User: A glutamate on a β-strand sits amid the site that this nanobody covers on CheW, a chemotaxis protein from Nevskiaceae.

CheW sequence: MSGARRDDQSLSRWVCFELAGQLYGLPISGVQEVLADISIEPVPGTTPLVLGVINLRGNVVTVLDLRRHFGFPAVQDAQTRIIVVDHGSEALGLCVDRVADVRKLAEGAIKPAPAAGGGAAEAGIRGMVSRSGELLTLLDPARLLAELPLLV

Starting nanobody: QVQLQESGGGLVQAGDSLRLSCAASGRTEGIRNMGWFRQAPGKEREFVAGIRWSGGRTHYADFVKGRFTISRDNVKNTVYLQMNSLKPEDTAVYYCAAISLDLDPTDDLNFQYWGQGTQVTVSS

In silico complex, binder last:
């Protein structure tokens, strides 16, 4: 990040969004942009995780349904957003219920997620932070996107 | 992804004008807002001015009071800060910043990309 002398702190920044009324975060460094009101074209031969593709300024970007990934029913409405994230040298779209804000978190405040069926690491969960009564589930894009079953 | 490079800083006298430039390169098509922040020695970084990439709507901090104007050149992917009637209190490092998120463009936490800064010094 340019200007690192003034931003050189032990804190990290997270783009916060919602799935099924719960807050999640992605590292801001991996987020390219957030899109609204864009048509997703279905692609035959893909798993239910894949909503389809979008044409982003001439580039084809695959869009994944994060609700499906976490076991929630699929839902889209006027607040639905696509978070475009880095994935290697390419980009992927992550469909979410809405984008909330950016938060700065201390690395030491991040706690491990409780173990549940399916394991937190396999779901792409880095950890959790609780502040002022709000629970924020932090995602690890590398784990989240690793070996996804995109084709049937 | 996006690189920002400021220019135009320097040493001037109170009452003078300066024009800062910020050239954006890389993956610039997703930018929603660009803006200027400043940081004086011993103070927190503060919002100065911003411009929405689509439509060109501008935002200014209250302390600007019409002395500064932000503008944009769509062809050059460049944002300018015209600073008139400069005061010694305007002495600071000025940072260009860009955001590709649909979030509050006056909050520096929301900005993904930052330039290295350019020094503006206004002598009395």

How should I read the comparisons?

Reply: All structures and binding effects here are computed, not measured. Each mutant is compared with the parent, the best design so far. Numbering runs sequentially along each chain, without an antibody scheme, which makes that glutamate CheW's E33.

User: What do the nanobody mutations R32K, S100N and D107N do?

Reply: R32 in CDR1 hydrogen-bonds to the backbone of CheW's V34. In CDR3, S100 pairs backbone to backbone with V34 and rests against E33, while D107 has no steady partner. The mutant is predicted to bind more tightly and becomes the parent. Those contacts persist, K32 adds a salt bridge to E33, and N100 adds a hydrogen bond to the target's Q32 backbone. Either addition could explain the gain.

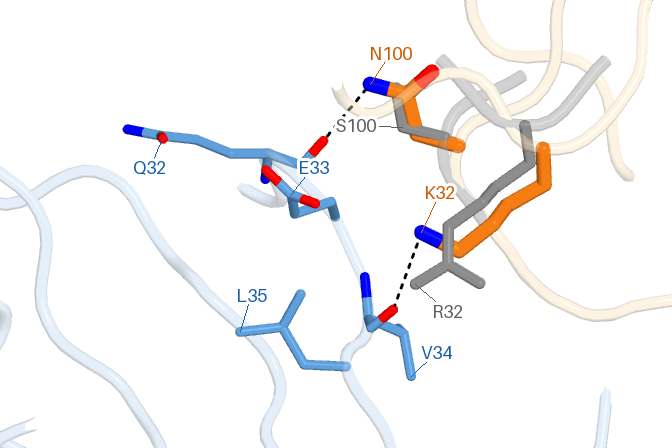
S100N and R32K beside CheW's Q32, E33 and V34, with old side chains gray, new ones orange and target residues blue. The close-ups each come from a single predicted structure, whose polar contacts are dashed; the text counts only contacts that most of the models share.

User: What about G30Y, N100K and F111Y?

Reply: G30 grazes CheW's E33 and R57, N100 holds the stretch from Q32 to V34, and F111's backbone hydrogen-bonds to R13. This mutant ranks far lower and has no reliable bound structure. Tyrosine may crowd the space at glycine, or lysine may fail to replace the asparagine's hydrogen bond.

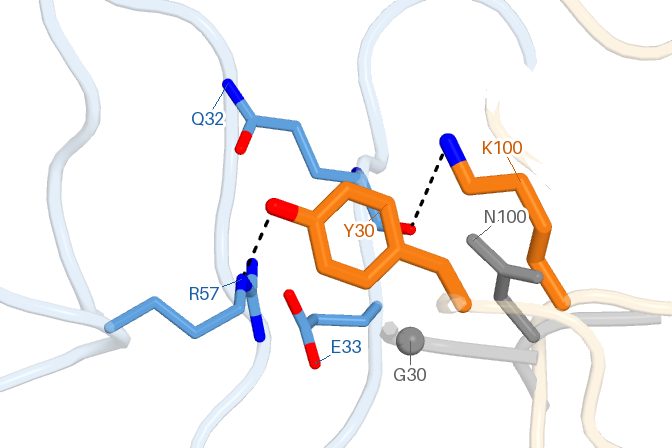
N100K and G30Y near CheW's Q32, E33 and R57.

User: And R27K, K32F and N100W?

Reply: R27 hydrogen-bonds to the target's Q32, and K32 and N100 both engage E33 and V34. Predicted binding is much weaker, with the placement uncertain. Phenylalanine cannot form a salt bridge, and two aromatic rings probably suit this polar patch poorly.

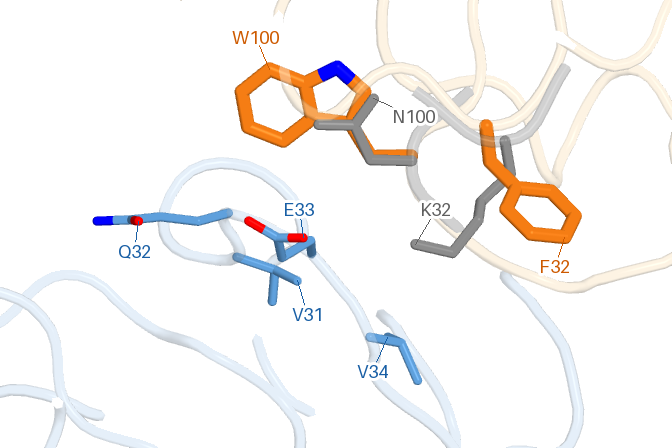
N100W and K32F with CheW's V31 through V34.

User: How does K32Y fare with L103I and Q112V?

Reply: K32 pairs with CheW's E33, L103 lies against V99 and D101, and Q112 touches I28 while hydrogen-bonding to the V31 backbone. The combination ranks far below the parent. Its contacts are unresolved, but losing the lysine's charge or the glutamine's amide is a plausible cost.

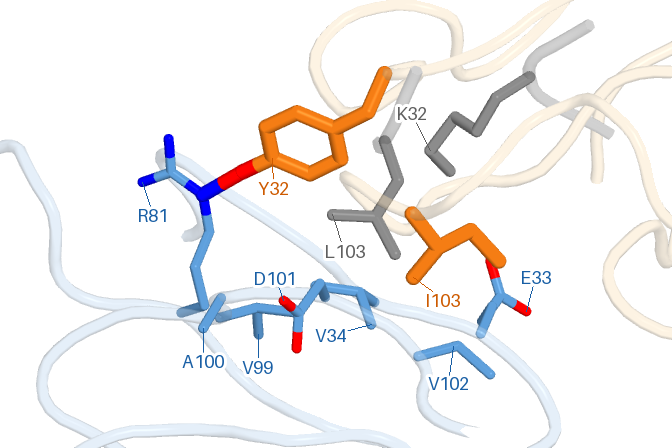
L103I and K32Y among CheW's E33, V34, V99 and D101.

User: Suppose L103I comes with L109R instead?

Reply: L103 rests on the target's V99 and D101, while L109 leans on K104 and hydrogen-bonds through its backbone to R13. The pair is predicted to bind much more weakly, with no dependable arrangement. Arginine may be repelled by those two basic residues, though isoleucine's different branching could also matter.

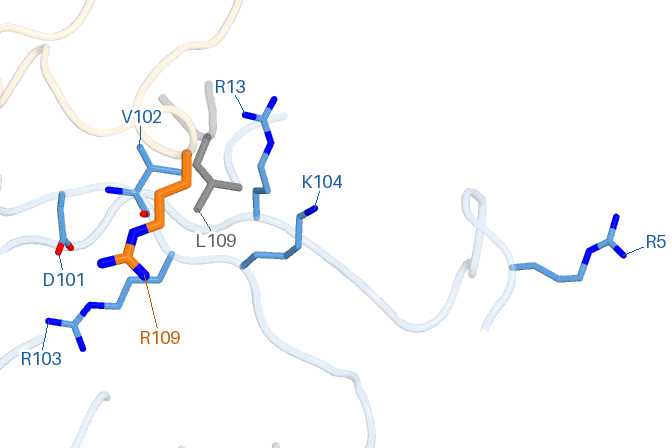
L109R near CheW's R13, V102 and K104.

User: What happens with L103R and F111L?

Reply: These replace the leucine on CheW's V99 and D101 and the phenylalanine whose backbone meets R13. The mutant ranks far lower and cannot be placed with confidence. A charged group may fit badly against valine, but the mutations are not separated.

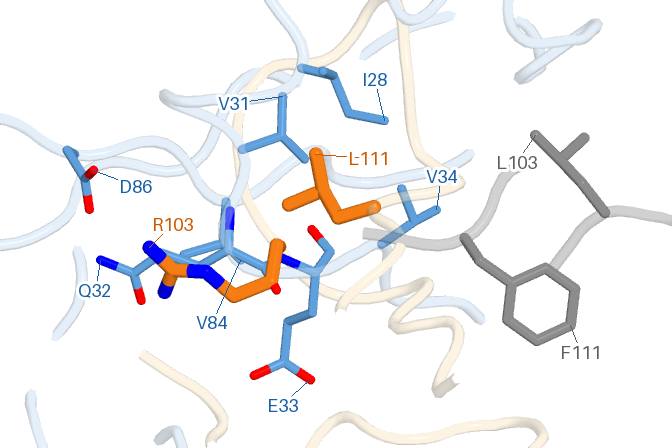
L103R and F111L laid onto the parent's pose, with CheW's I28, V31 and E33.

User: How about G55S, D108E and N110F?

Reply: G55 in CDR2 has no lasting contact, D108 brushes the target's R13, and N110 just reaches V102. Binding is expected to be much weaker, and no trustworthy complex emerges. Such light contacts explain little, although phenylalanine might be too bulky at 110.

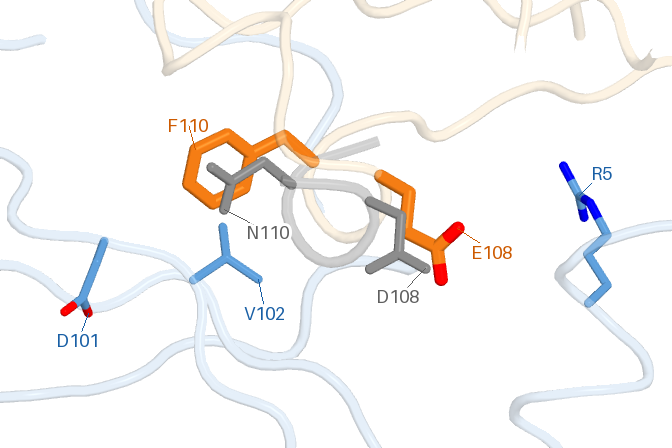
N110F and D108E with CheW's R5, D101 and V102.

User: And N100G with N110R?

Reply: N100 hydrogen-bonds to CheW's Q32 and V34, and N110 skims V102. This mutant also ranks far lower, its binding geometry unclear. Glycine removes the amide and may loosen the backbone pairing, while arginine may be hard to accommodate.

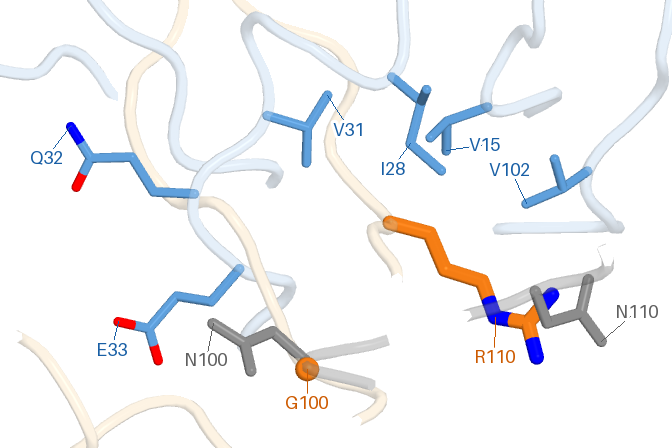
N110R and N100G overlaid on the parent's pose, near CheW's Q32, E33 and V102.

User: What do E29D, D108N and F111Y give?

Reply: E29 lies against the target's R57, D108 grazes R13, and F111's backbone hydrogen-bonds to that same R13. The mutant is predicted to bind more weakly. D29 keeps the contact with R57 and gains a salt bridge to it, while the other two positions touch as before. The contacts do not explain the drop, and an extra salt bridge evidently guarantees nothing.

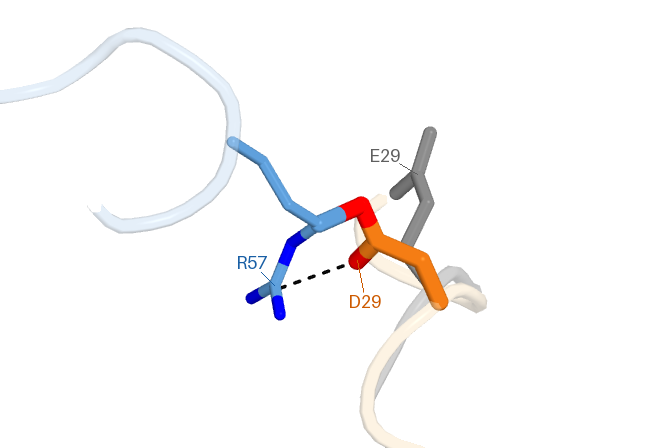
E29D beside CheW's R57.

User: What of D108G, N110E and Y113A?

Reply: The old residues lightly touch CheW's R13, V102 and V31, respectively. The result ranks far lower, without a credible bound model. Glycine and alanine might remove support for CDR3's shape, or glutamate might be repelled by the target's nearby D101.

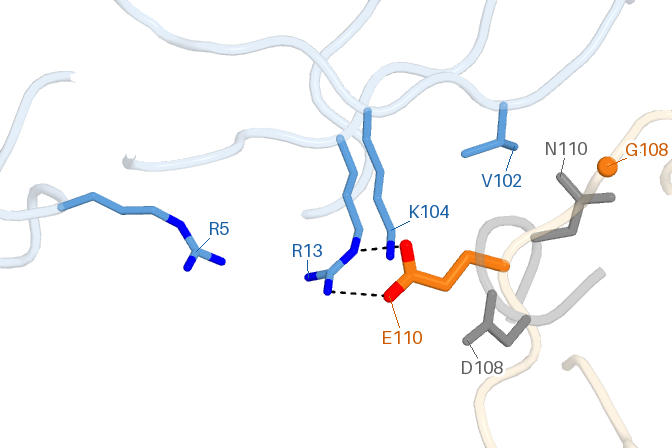
N110E and D108G near CheW's R13, V102 and K104.

User: And L103D, D108Y and Y113F?

Reply: L103 sits against the target's V99 and D101, with D108 just reaching R13 and Y113 just reaching V31. The mutant is predicted to bind far more weakly, and its contacts are uncertain. Aspartate beside a valine and another aspartate is a reasonable suspect, though it is not isolated.

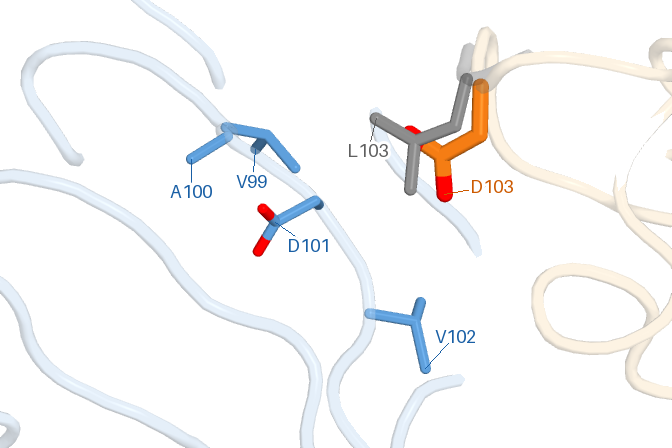
L103D laid onto the parent's pose, with CheW's V99 through V102.

User: What about G55S and R57S, both in the nanobody's CDR2?

Reply: Neither old residue makes steady contact with CheW. The mutant ranks higher and becomes the parent. Neither serine makes steady contact either, so the interface offers no explanation. G55S also appears in a much weaker mutant above, a reminder that a combination's outcome cannot be assigned to each member.

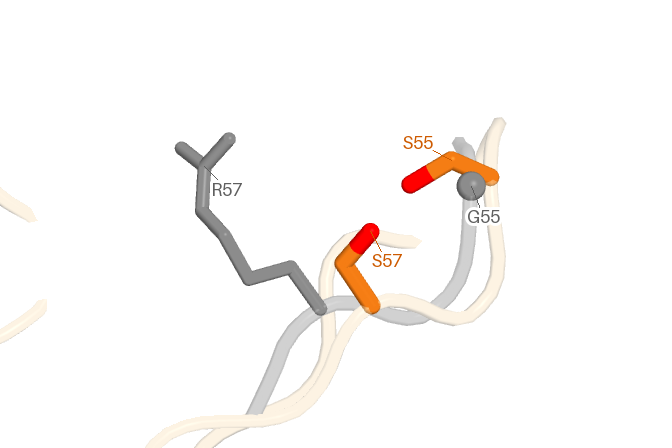
The nanobody's G55S and R57S, with no target residue close enough to draw.

User: How do I99Q, D108E and F111Y fare?

Reply: I99 has no steady partner, D108 brushes CheW's R13, and F111 hydrogen-bonds to it through the backbone. This mutant is predicted to bind much more tightly, and all three mutations carry forward.

Their own contacts are unchanged, but others shift. The nanobody's L101 now rests on the target's V34, L103 reaches A100, and D104 comes near the like-charged D101. K32 loses its hydrogen bond to V34, and the nanobody's D102 loses a salt bridge to CheW's R81. CDR3 may be settling into better nonpolar packing. Only I99Q is untried until now, but that does not establish it as the cause.

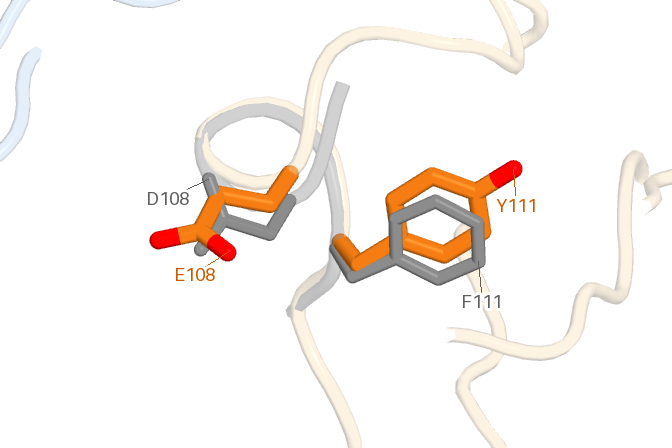
F111Y and D108E, with no target residue near enough to be shown.

User: What do G30S, N100F and L103H do?

Reply: G30 skims CheW's E33 and R57, N100 grips Q32 through V34, and L103 covers V99 and A100. The mutant ranks far below the parent, with no convincing placement. Phenylalanine lacks the hydrogen-bonding amide, and histidine may match the nonpolar patch less well than leucine.

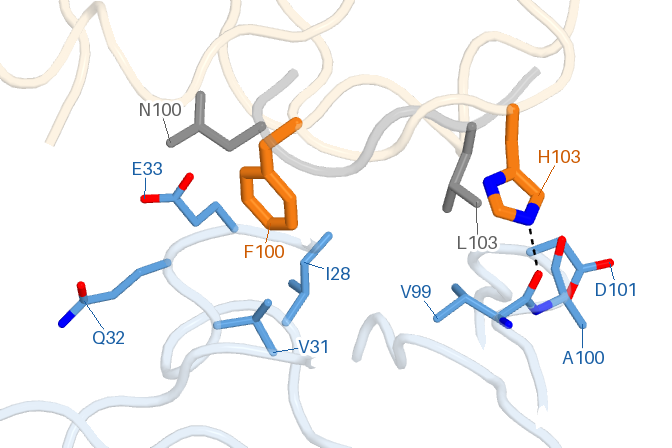
N100F and L103H with CheW's Q32, E33, V99 and A100.

User: And G30A, K32R and L101T?

Reply: G30 lightly touches the target's E33 and R57, K32 forms the salt bridge to E33, and L101 rests on V34. Predicted binding is much weaker. A30 now presses against E33, R32 keeps the salt bridge but approaches CheW's positive R57, and T101 still touches V34. The nanobody's D104 also gains a backbone hydrogen bond to the target's D101. Repulsion between arginines, crowding at 30 or poorer packing by threonine could outweigh that gain.

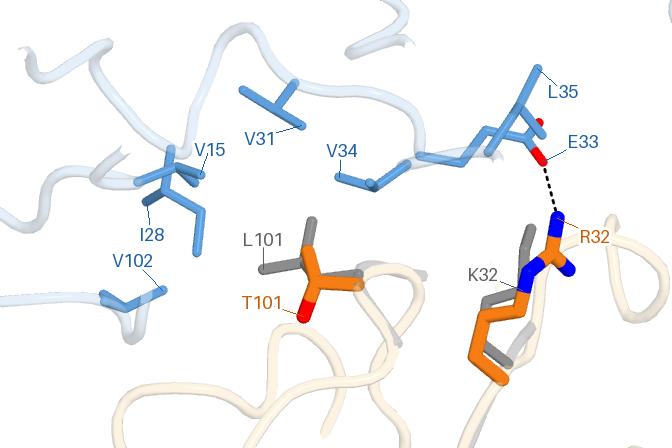
K32R and L101T near CheW's E33, V34 and L35.

User: Which design ranks highest overall?

Reply: The one carrying R32K, G55S, R57S, I99Q, S100N, D107N, D108E and F111Y. It is predicted to bind much more tightly than the start, with a confidently modelled interface.

Its sequence: QVQLQESGGGLVQAGDSLRLSCAASGRTEGIKNMGWFRQAPGKEREFVAGIRWSSGSTHYADFVKGRFTISRDNVKNTVYLQMNSLKPEDTAVYYCAAQNLDLDPTNELNYQYWGQGTQVTVSS

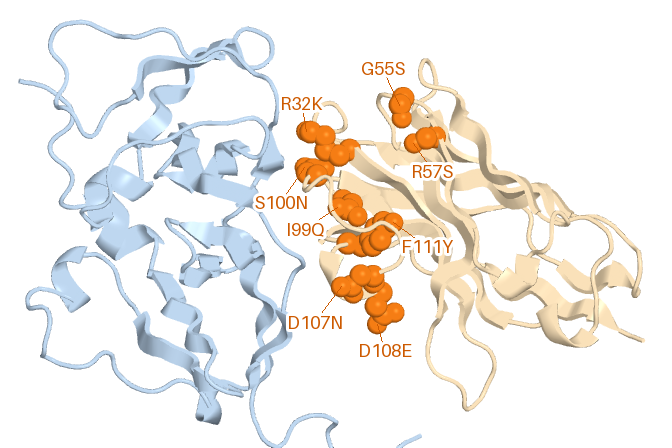
The whole final complex, with CheW pale blue, the nanobody pale orange and side chains that differ from the start as orange spheres.

User: So what does CheW want from a binder?

Reply: The predictions favor polar partners for its Q32 to V34 stretch: lysine at binder position 32 to pair with E33, and asparagine at 100 to hydrogen-bond with the backbone. They favor leucines at 101, 103 and 109, covering the target's V34, its V99 and A100, and its V102 and K104, respectively.

Amides supply further hydrogen bonds, from the binder's N107 and N110 to CheW's D101, from N110 to the V102 backbone, and from Q112 to the V31 backbone. The binder's backbone at 109 and 111 holds the target's R13, and E29 rests on its R57. Positions without steady contact, such as the binder's 55, 57 and 99, may matter too.

Mutants rank far lower when they put aromatics at 32, enlarge G30, or replace N100, L103 or N110, and so does the one with arginine at 109. Because every mutant combines mutations, these are patterns the predictions disfavor, and no single substitution is shown to be responsible.